Student: What surface does the binder cover on this target, a phage protein from Acetobacteraceae?

The target sequence, possibly just one domain, is MSNIPDSITLDDGRKLTLRELDPGDQLDLIEAAGSAMNSEAAGAWMGYAQMIASVTAIDDVPEQMPITKEEIKKLARKLGNAGVLAVQRTLYPEKQKEPGVADGSLSEEAATAKN

The starting design, a 72-residue minibinder, is NSSSSSSSMSESSFNFILNLLRDILELIKRSTKDPGEQRRYARRLESIVRRLWKYDKEVAKRLVRIIKRYLQ

In silico complex, binder last:
């Protein structure tokens, strides 16, 4: 049923608590995406948002479910690249992405895909 | 590089949305066996779709039709 661990520990010592998103969480993320769902960035944004929203605590300090783009970006910045990559590897272990070739980065508003 | 099967959205973007909706509908069916709860989630999803594509009624109608058919 659930393949993800309850938590992971990063190389920098931080502990991330994870959970599987339920239907309500998924609908909240679609609402947060808003107009991004109408764009070529929809897939990248949703995949990124789902990874970020799966983190429910950092070092046992709870994080609120991010339900806006701003909240998602804030949590992503708090996790940093190391945190996001660790979550990605945990959630999708058999579908490893190539580092540095992600076209759907929210921080750039998919700047590479713009062209 | 663009496919022109849809005038308002690219084919790849529309296919992503279809797959996303299918995945969410499957999650709804797995998460609860109560038909009332399933219908509440489906209605919320329909409302979101109509709101997000309010200026593209063709896309909205297609997506809503899929939601309704999937949970019959």
């Amino acid at each position: 049923m659930s393949n993800i661990p309850d938590s992971i520990t990063l190389d920098d010592g931080r502990k991330l608590t994870l959970r599987e998103l339920d239907p309500g969480d998924q609908l909240d993320l679609i609402e947060a995406a808003g107009s991004a769902m109408n764009s070529e960035a929809a897939g990248a944004w949703m995949g990124y948002a789902q990874m970020i929203a799966s983190v429910t605590a950092i070092d046992d300090v709870p994080e609120q479910m991010p339900i806006t783009k701003e909240e998602i970006k804030k949590l992503a910045r708090k996790l940093g690249n190391a945190g996001v990559l660790a979550v990605q590897r945990t959630l999708y272990p058999e579908k490893q992405k190539e580092p540095g070739v992600a076209d759907g980065s929210l921080s750039e508003e998919a700047a590479t895909a713009k062209n | 590089n663009s496919s022109s099967s849809s005038s308002s959205m690219s084919e790849s973007s529309f296919n992503f949305i279809l797959n996303l909706l299918r995945d969410i509908l499957e999650l709804i069916k797995r998460s609860t066996k109560d038909p009332g709860e399933q219908r509440r989630y489906a209605r919320r999803l329909e409302s979101i779709v109509r709101r997000l594509w309010k200026y593209d009624k063709e896309v909205a109608k297609r997506l809503v039709r899929i939601i309704k058919r999937y949970l019959q």

Tutor: It covers a mostly helical patch, with nonpolar residues such as P23, L27, I30, M37 and M46 beside the acidic D22, D28, E31 and E40. The binder meets it mainly through its first two helices. Every structure and effect here comes from computer prediction, and none has been confirmed by experiment.

Student: The first mutant is S10D with L20I. The binder's loop residue S10 hydrogen-bonds to target E40, and L20 in helix 1 rests on I30 and M46. How would these replacements change the interaction?

Tutor: They are predicted to weaken it, so the starting design stays. D10 has no steady contact, perhaps because E40 repels it. I20 meets target M37, A42, G43 and M46, while binder F16 loses its contacts with the last three.

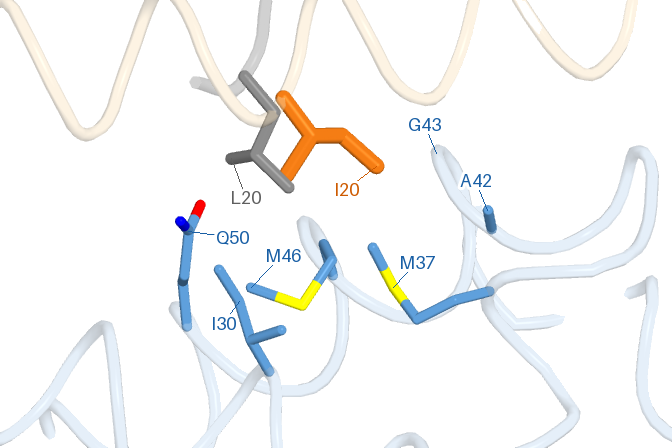
L20I is shown near target I30, M37, A42, G43 and M46, with the old side chain gray, the new one orange and target residues blue. These views use one predicted model apiece and draw its polar contacts as dashes; the text counts only contacts that most of the models share.

Student: Binder F16 in helix 1 lies on target A42, G43 and M46, and W53 in helix 2 on M37 and N38. What affinity change is expected for F16Y with W53F?

Tutor: A predicted decrease. Both new rings keep the same partners, so the contacts don't explain it, though the smaller F53 may bury less surface.

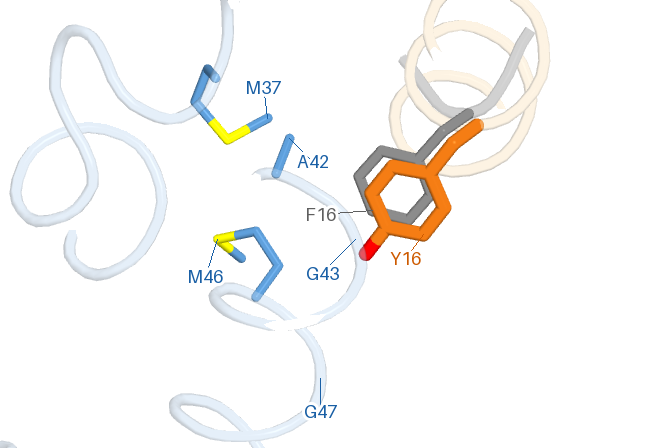
F16Y is shown with target M37, A42, G43, M46 and G47.

Student: In the binder's helix 2, Y41 touches target P23 and L45 touches target L27. Hypothetically, would Y41R with L45I make binding worse or better?

Tutor: Far worse, with no reliable placement predicted for the binder. Trading a ring for a charge and reshaping a neighboring leucine could both disturb this nonpolar contact.

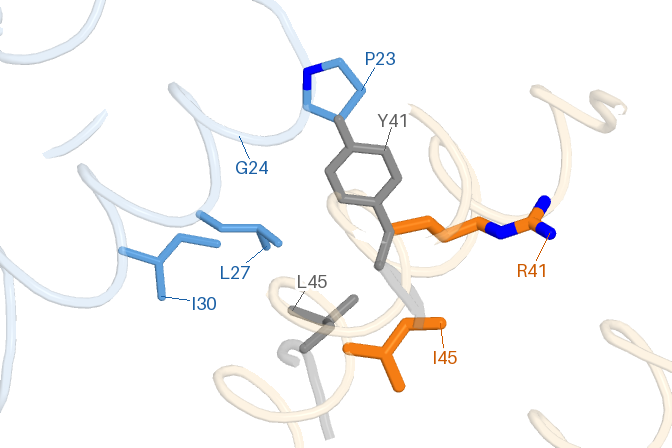
Y41R and L45I are laid onto the earlier pose beside target P23, G24, L27 and I30.

Student: Binder S31 in helix 1 touches target P23, and I48 in helix 2 touches target L27 and E31. How would you characterize S31Y with I48L?

Tutor: Predicted binding improves, and this becomes the best design so far. Y31 covers target D22 as well as P23, and L48 adds target I30. Aromatic rings often sit well against proline, and leucine may fill its site better, but either replacement could supply the gain.

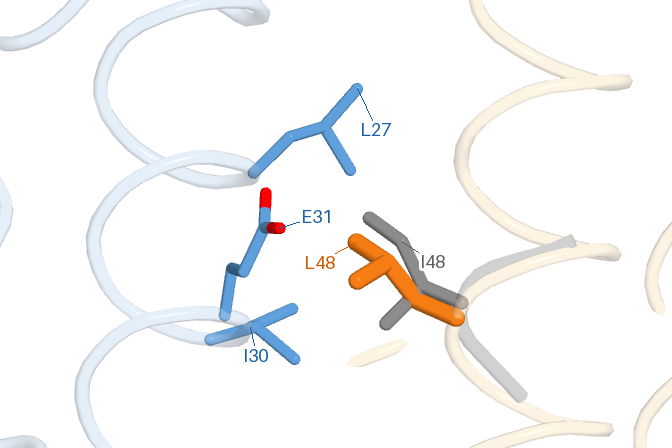
I48L is shown with target L27, I30 and E31.

Student: Binder S13 in helix 1 hydrogen-bonds to target E40. L52 in helix 2 touches G34 and M37, with a backbone hydrogen bond to N38. What would S13L with L52I do to the interaction?

Tutor: They are expected to strengthen it, and both are carried forward. L13 lies against target N38 and S39, while I52 keeps G34 and M37. Both hydrogen bonds go, as does binder M9's packing on N38, so the new coverage of this target loop may outweigh those losses.

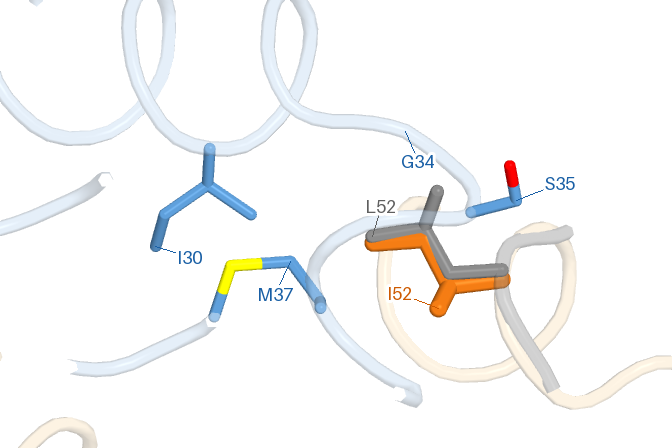
L52I is shown with target I30, G34, S35 and M37.

Student: Binder Y31 now covers target D22 and P23, and Y41 touches target P23 and L27. What happens to affinity with Y31F and Y41N?

Tutor: A large decrease is predicted. F31 keeps its partners and adds target E20, but N41 touches only target L27. Removing a ring from P23 is a plausible cost.

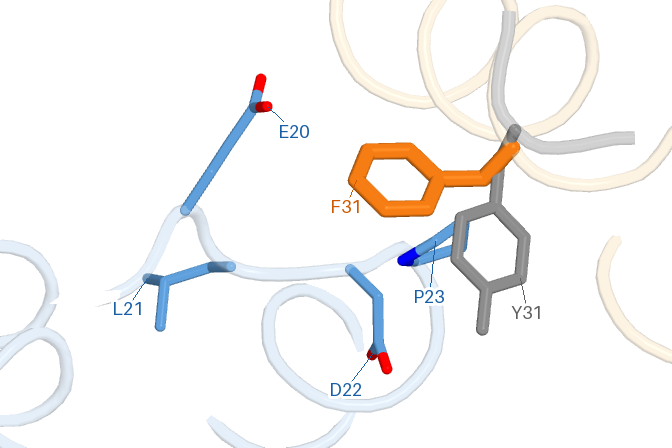
Y31F is shown with target E20, L21, D22 and P23.

Student: Binder V64 and I66, in helix 3, have no steady target contact. Would V64A with I66P be worse or better?

Tutor: Neither, as predicted, so they are not kept. The new residues also stay clear of the target. Proline tends to disrupt helices, however, so this is no assurance about the binder's stability.

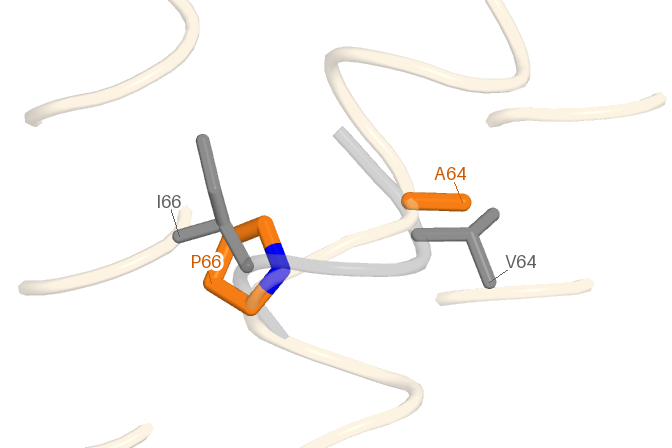
V64A and I66P are shown, with no target residue near enough to draw.

Student: Binder S2 in the opening loop and A60 in helix 3 lack steady contacts, while F16 lies on target A42, G43 and M46. What is the outcome of S2P, F16Y and A60L?

Tutor: Improved binding is predicted, and all three enter the best design so far. Y16 keeps A42 and G43 but leaves M46, and the other two still make no steady contact. That doesn't explain the gain, and since F16Y also appears in an earlier, poorer mutant, it can't be credited alone.

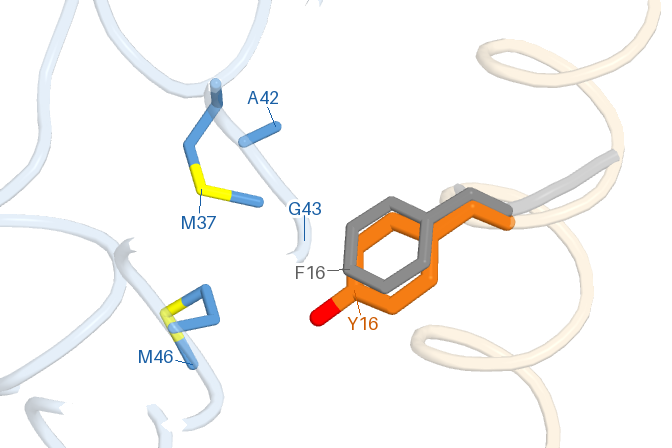
F16Y is shown with target M37, A42, G43 and M46.

Student: Neither binder S3 in the opening loop nor I66 steadily touches the target. How would S3A with I66P change the interaction?

Tutor: They likely wouldn't change it in the prediction, and both are dropped. A3 and P66 gain no steady contacts, which fits that result.

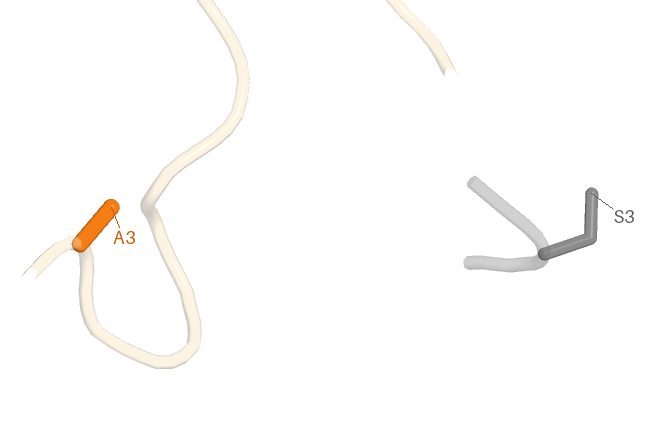
S3A is shown with the old binder laid onto the new pose and no target residue near enough to draw.

Student: In the binder's helix 1, I17 grazes target M37 and A42, and I24 sits on Q26 and I30. What affinity change is expected from I17L with I24V?

Tutor: A predicted decrease. L17 only brushes M37, and V24 only brushes target Q26, L27 and I30, suggesting that valine is too short. Binder W53 also loses a hydrogen bond to N38, and fresh contacts from Y41, I52 and W53 apparently don't compensate.

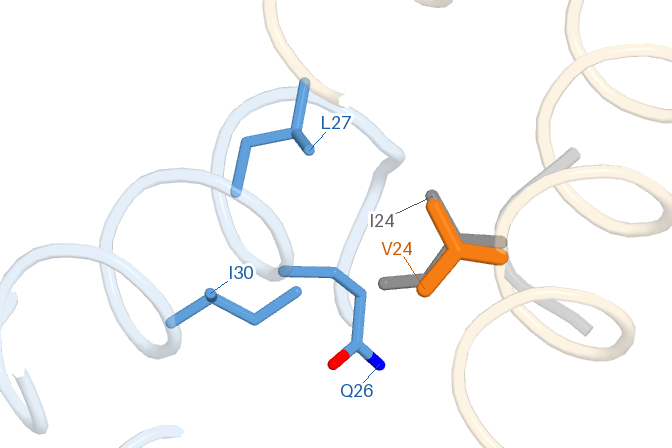
I24V is shown with target Q26, L27 and I30.

Student: Binder loop residue M9 grazes target N38, and Y31 covers D22 and P23. R44 in helix 2 rests on target L27 and forms salt bridges with D28 and E31. Would M9L, Y31H and R44M make binding worse or better?

Tutor: Far worse, by prediction. The binder shifts and none of the new residues holds a steady contact. Binder L20 also leaves M46, and W53 loses its bond to N38. Methionine cannot pair with the target's acids, which may contribute.

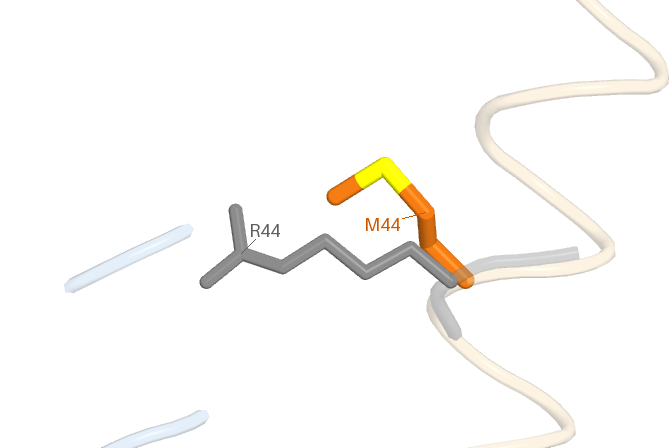
R44M is shown with the old binder laid onto the new pose and no target residue near enough to draw.

Student: Binder L20 touches target M46, Y31 covers D22 and P23, and R44 bridges to D28 and E31. How would you characterize L20H, Y31L and R44Q?

Tutor: Predicted binding is severely impaired, and the binder's position becomes uncertain. The mutant gives up a nonpolar side chain, a ring and a positive charge together, and any of these might matter.

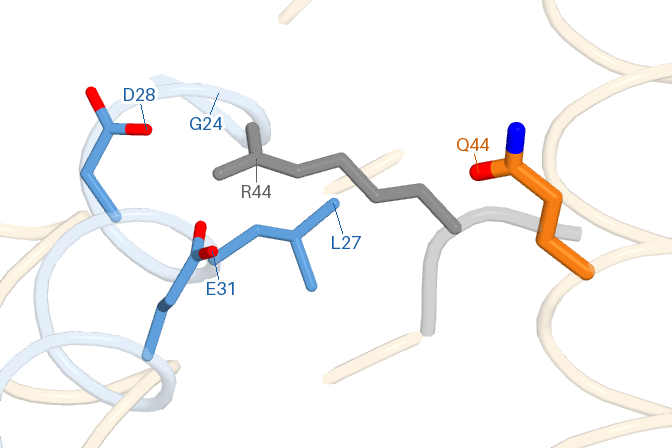
R44Q is laid onto the earlier pose beside target G24, L27, D28 and E31.

Student: Binder R44 and L45 both touch target L27, with R44 also making its salt bridges. What would R44K with L45E do to the interaction?

Tutor: They are predicted to weaken it greatly, leaving no trustworthy pose. Lysine keeps the charge but lacks arginine's broad hydrogen-bonding tip. Glutamate would bring a negative charge to a nonpolar contact near target acids, so this doesn't show that lysine alone fails.

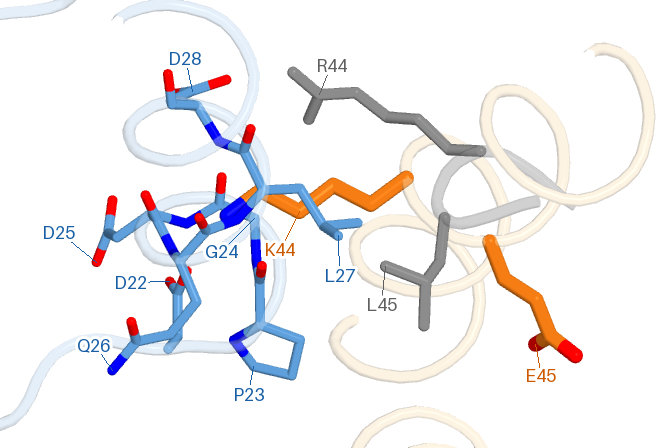
R44K and L45E are laid onto the earlier pose beside target residues D22 through D28.

Student: Binder L20 rests on target M46 and Y41 on P23. What happens to affinity with L20Q and Y41Q?

Tutor: A large predicted decrease. Q20 barely reaches M46, and Q41 skims target P23, G24 and L27. Binder Y16 and Y31 gain hydrogen bonds, to the target's G43 backbone and E20, but these seem a poor exchange for nonpolar packing.

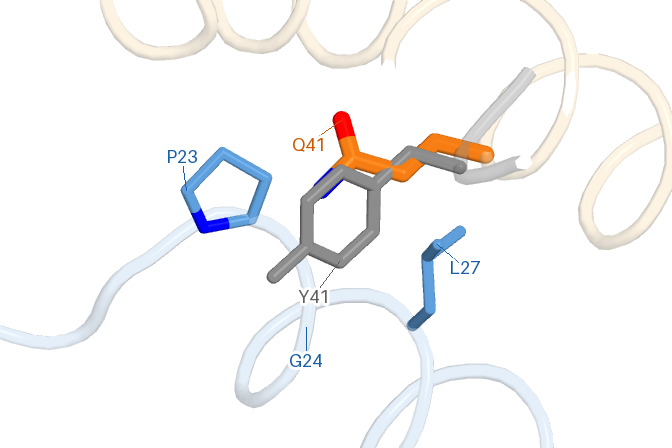
Y41Q is shown with target P23, G24 and L27.

Student: Binder Y31 covers target D22 and P23, L48 touches target L27, I30 and E31, and R51 in helix 2 forms a salt bridge with E31. Would Y31W, L48N and R51K be worse or better?

Tutor: Worse in the prediction. W31 keeps its partners, but N48 trades packing for a hydrogen bond to the backbone of target L27, and K51 hardly touches E31. The losses in helix 2 look the likelier cause.

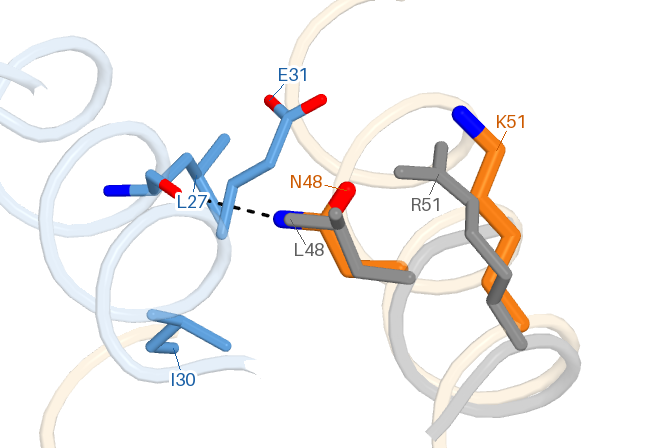
L48N and R51K are shown with target L27, I30 and E31.

Student: The binder's own L27, in helix 1, touches target D22 and P23. Y41 also meets P23, and L48 lies on target L27, I30 and E31. What is the outcome of L27I, Y41F and L48H?

Tutor: Binding is predicted to be badly impaired, with no dependable arrangement of the complex. Polar histidine may suit leucine's site poorly, though the two subtler replacements can't be cleared.

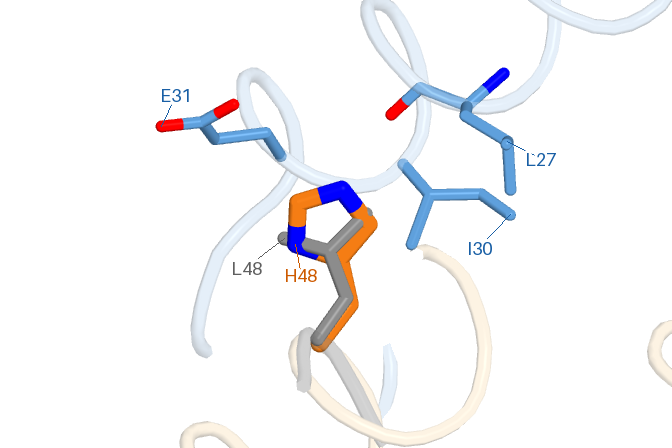
L48H is laid onto the earlier pose beside target L27, I30 and E31.

Student: Binder Y16 lies on target A42 and G43, and L20 on M46. How would Y16F with L20E change the interaction?

Tutor: They are expected to weaken it. F16 regains M46, but the binder's new E20 only grazes target M46 and Q50. A charge probably fits this nonpolar spot poorly.

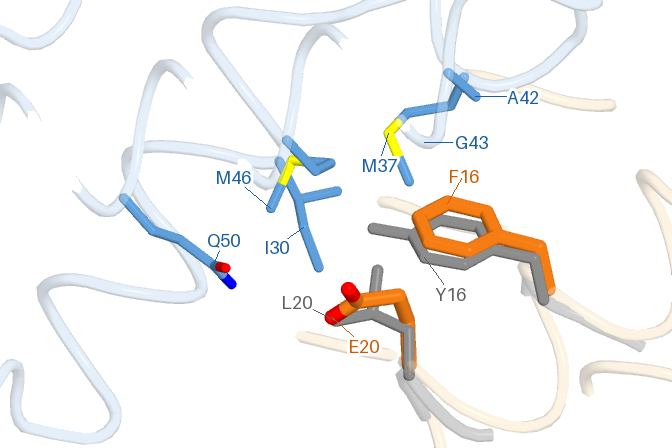
Y16F and L20E are shown with target I30, M37, A42, G43, M46 and Q50.

Student: Binder L13 covers target N38 and S39, and I24 sits on Q26 and I30. What affinity change is expected from L13A with I24A?

Tutor: A large predicted decrease. A13 touches target E40 instead, and A24 has no steady contact. Alanine seems too small to provide the same coverage, echoing the mutant with valine at 24.

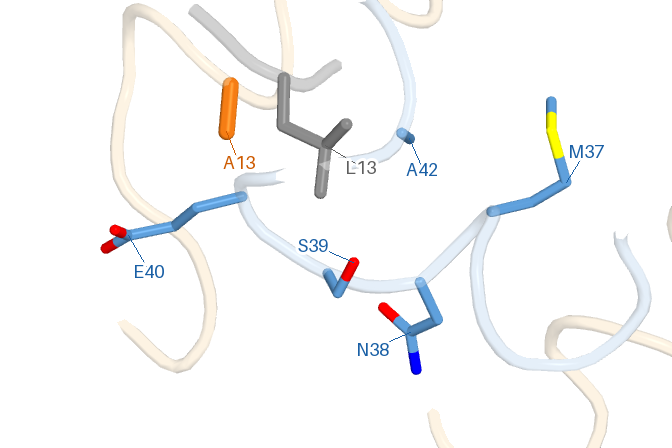
L13A is shown with target M37, N38, S39, E40 and A42.

Student: With binder Y16 still on target A42 and G43, and L20 on M46, would Y16H with L20M be worse or better?

Tutor: Worse, as modelled. H16 touches G43 and hydrogen-bonds to its backbone but leaves A42. M20 moves to target M37, and binder I24 loses Q26. Shape may therefore matter at 20, since methionine is also nonpolar.

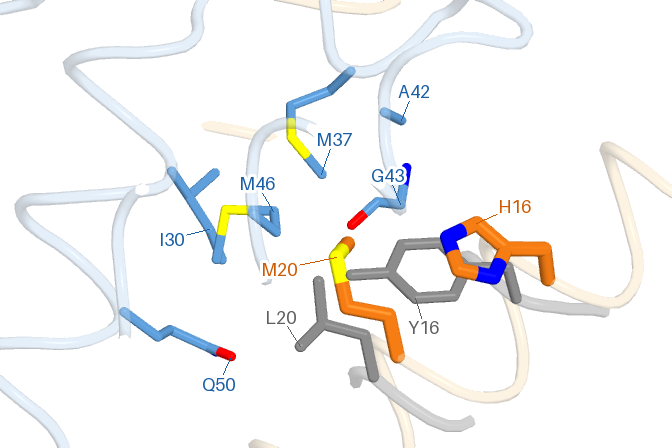
L20M and Y16H are shown with target I30, M37, A42, G43, M46 and Q50.

Student: Which design is best overall?

Tutor: The one carrying S2P, S13L, F16Y, S31Y, I48L, L52I and A60L. Its predicted binding is far better than the start's, with a confidently modelled interface.

Its sequence is NPSSSSSSMSESLFNYILNLLRDILELIKRYTKDPGEQRRYARRLESLVRRIWKYDKEVLKRLVRIIKRYLQ

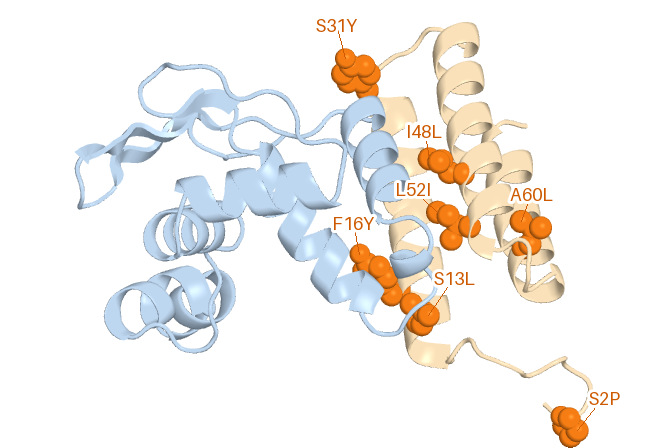
The whole final complex is shown with the target pale blue, the binder pale orange and side chains that differ from the start as orange spheres.

Student: So what does this target want from a binder?

Tutor: The predictions favor broad packing with well-placed positive charges, although replacements always come in groups, so individual preferences are inferences. Around target P23, they favor tyrosines at binder positions 31 and 41, alongside binder L27 and I28. Target L27 is covered by binder L45 and L48, and I30 by binder I24 and L48. Arginines at 44 and 51 pair with the target's acidic D28 and E31 patch.

Toward the other end, they favor binder L13, I52 and W53 over the target's stretch from G34 to S39, a ring at 16 over A42 and G43, and leucine at 20 against M46. Binder S10 and W53 add hydrogen bonds to target E40 and N38.

They disfavor shrinking binder positions 13 and 24, putting polar or charged side chains at 20, 45 or 48, and placing an acid at 10. Every mutant that replaces Y41 or R44 is predicted to bind far worse, so both are best preserved.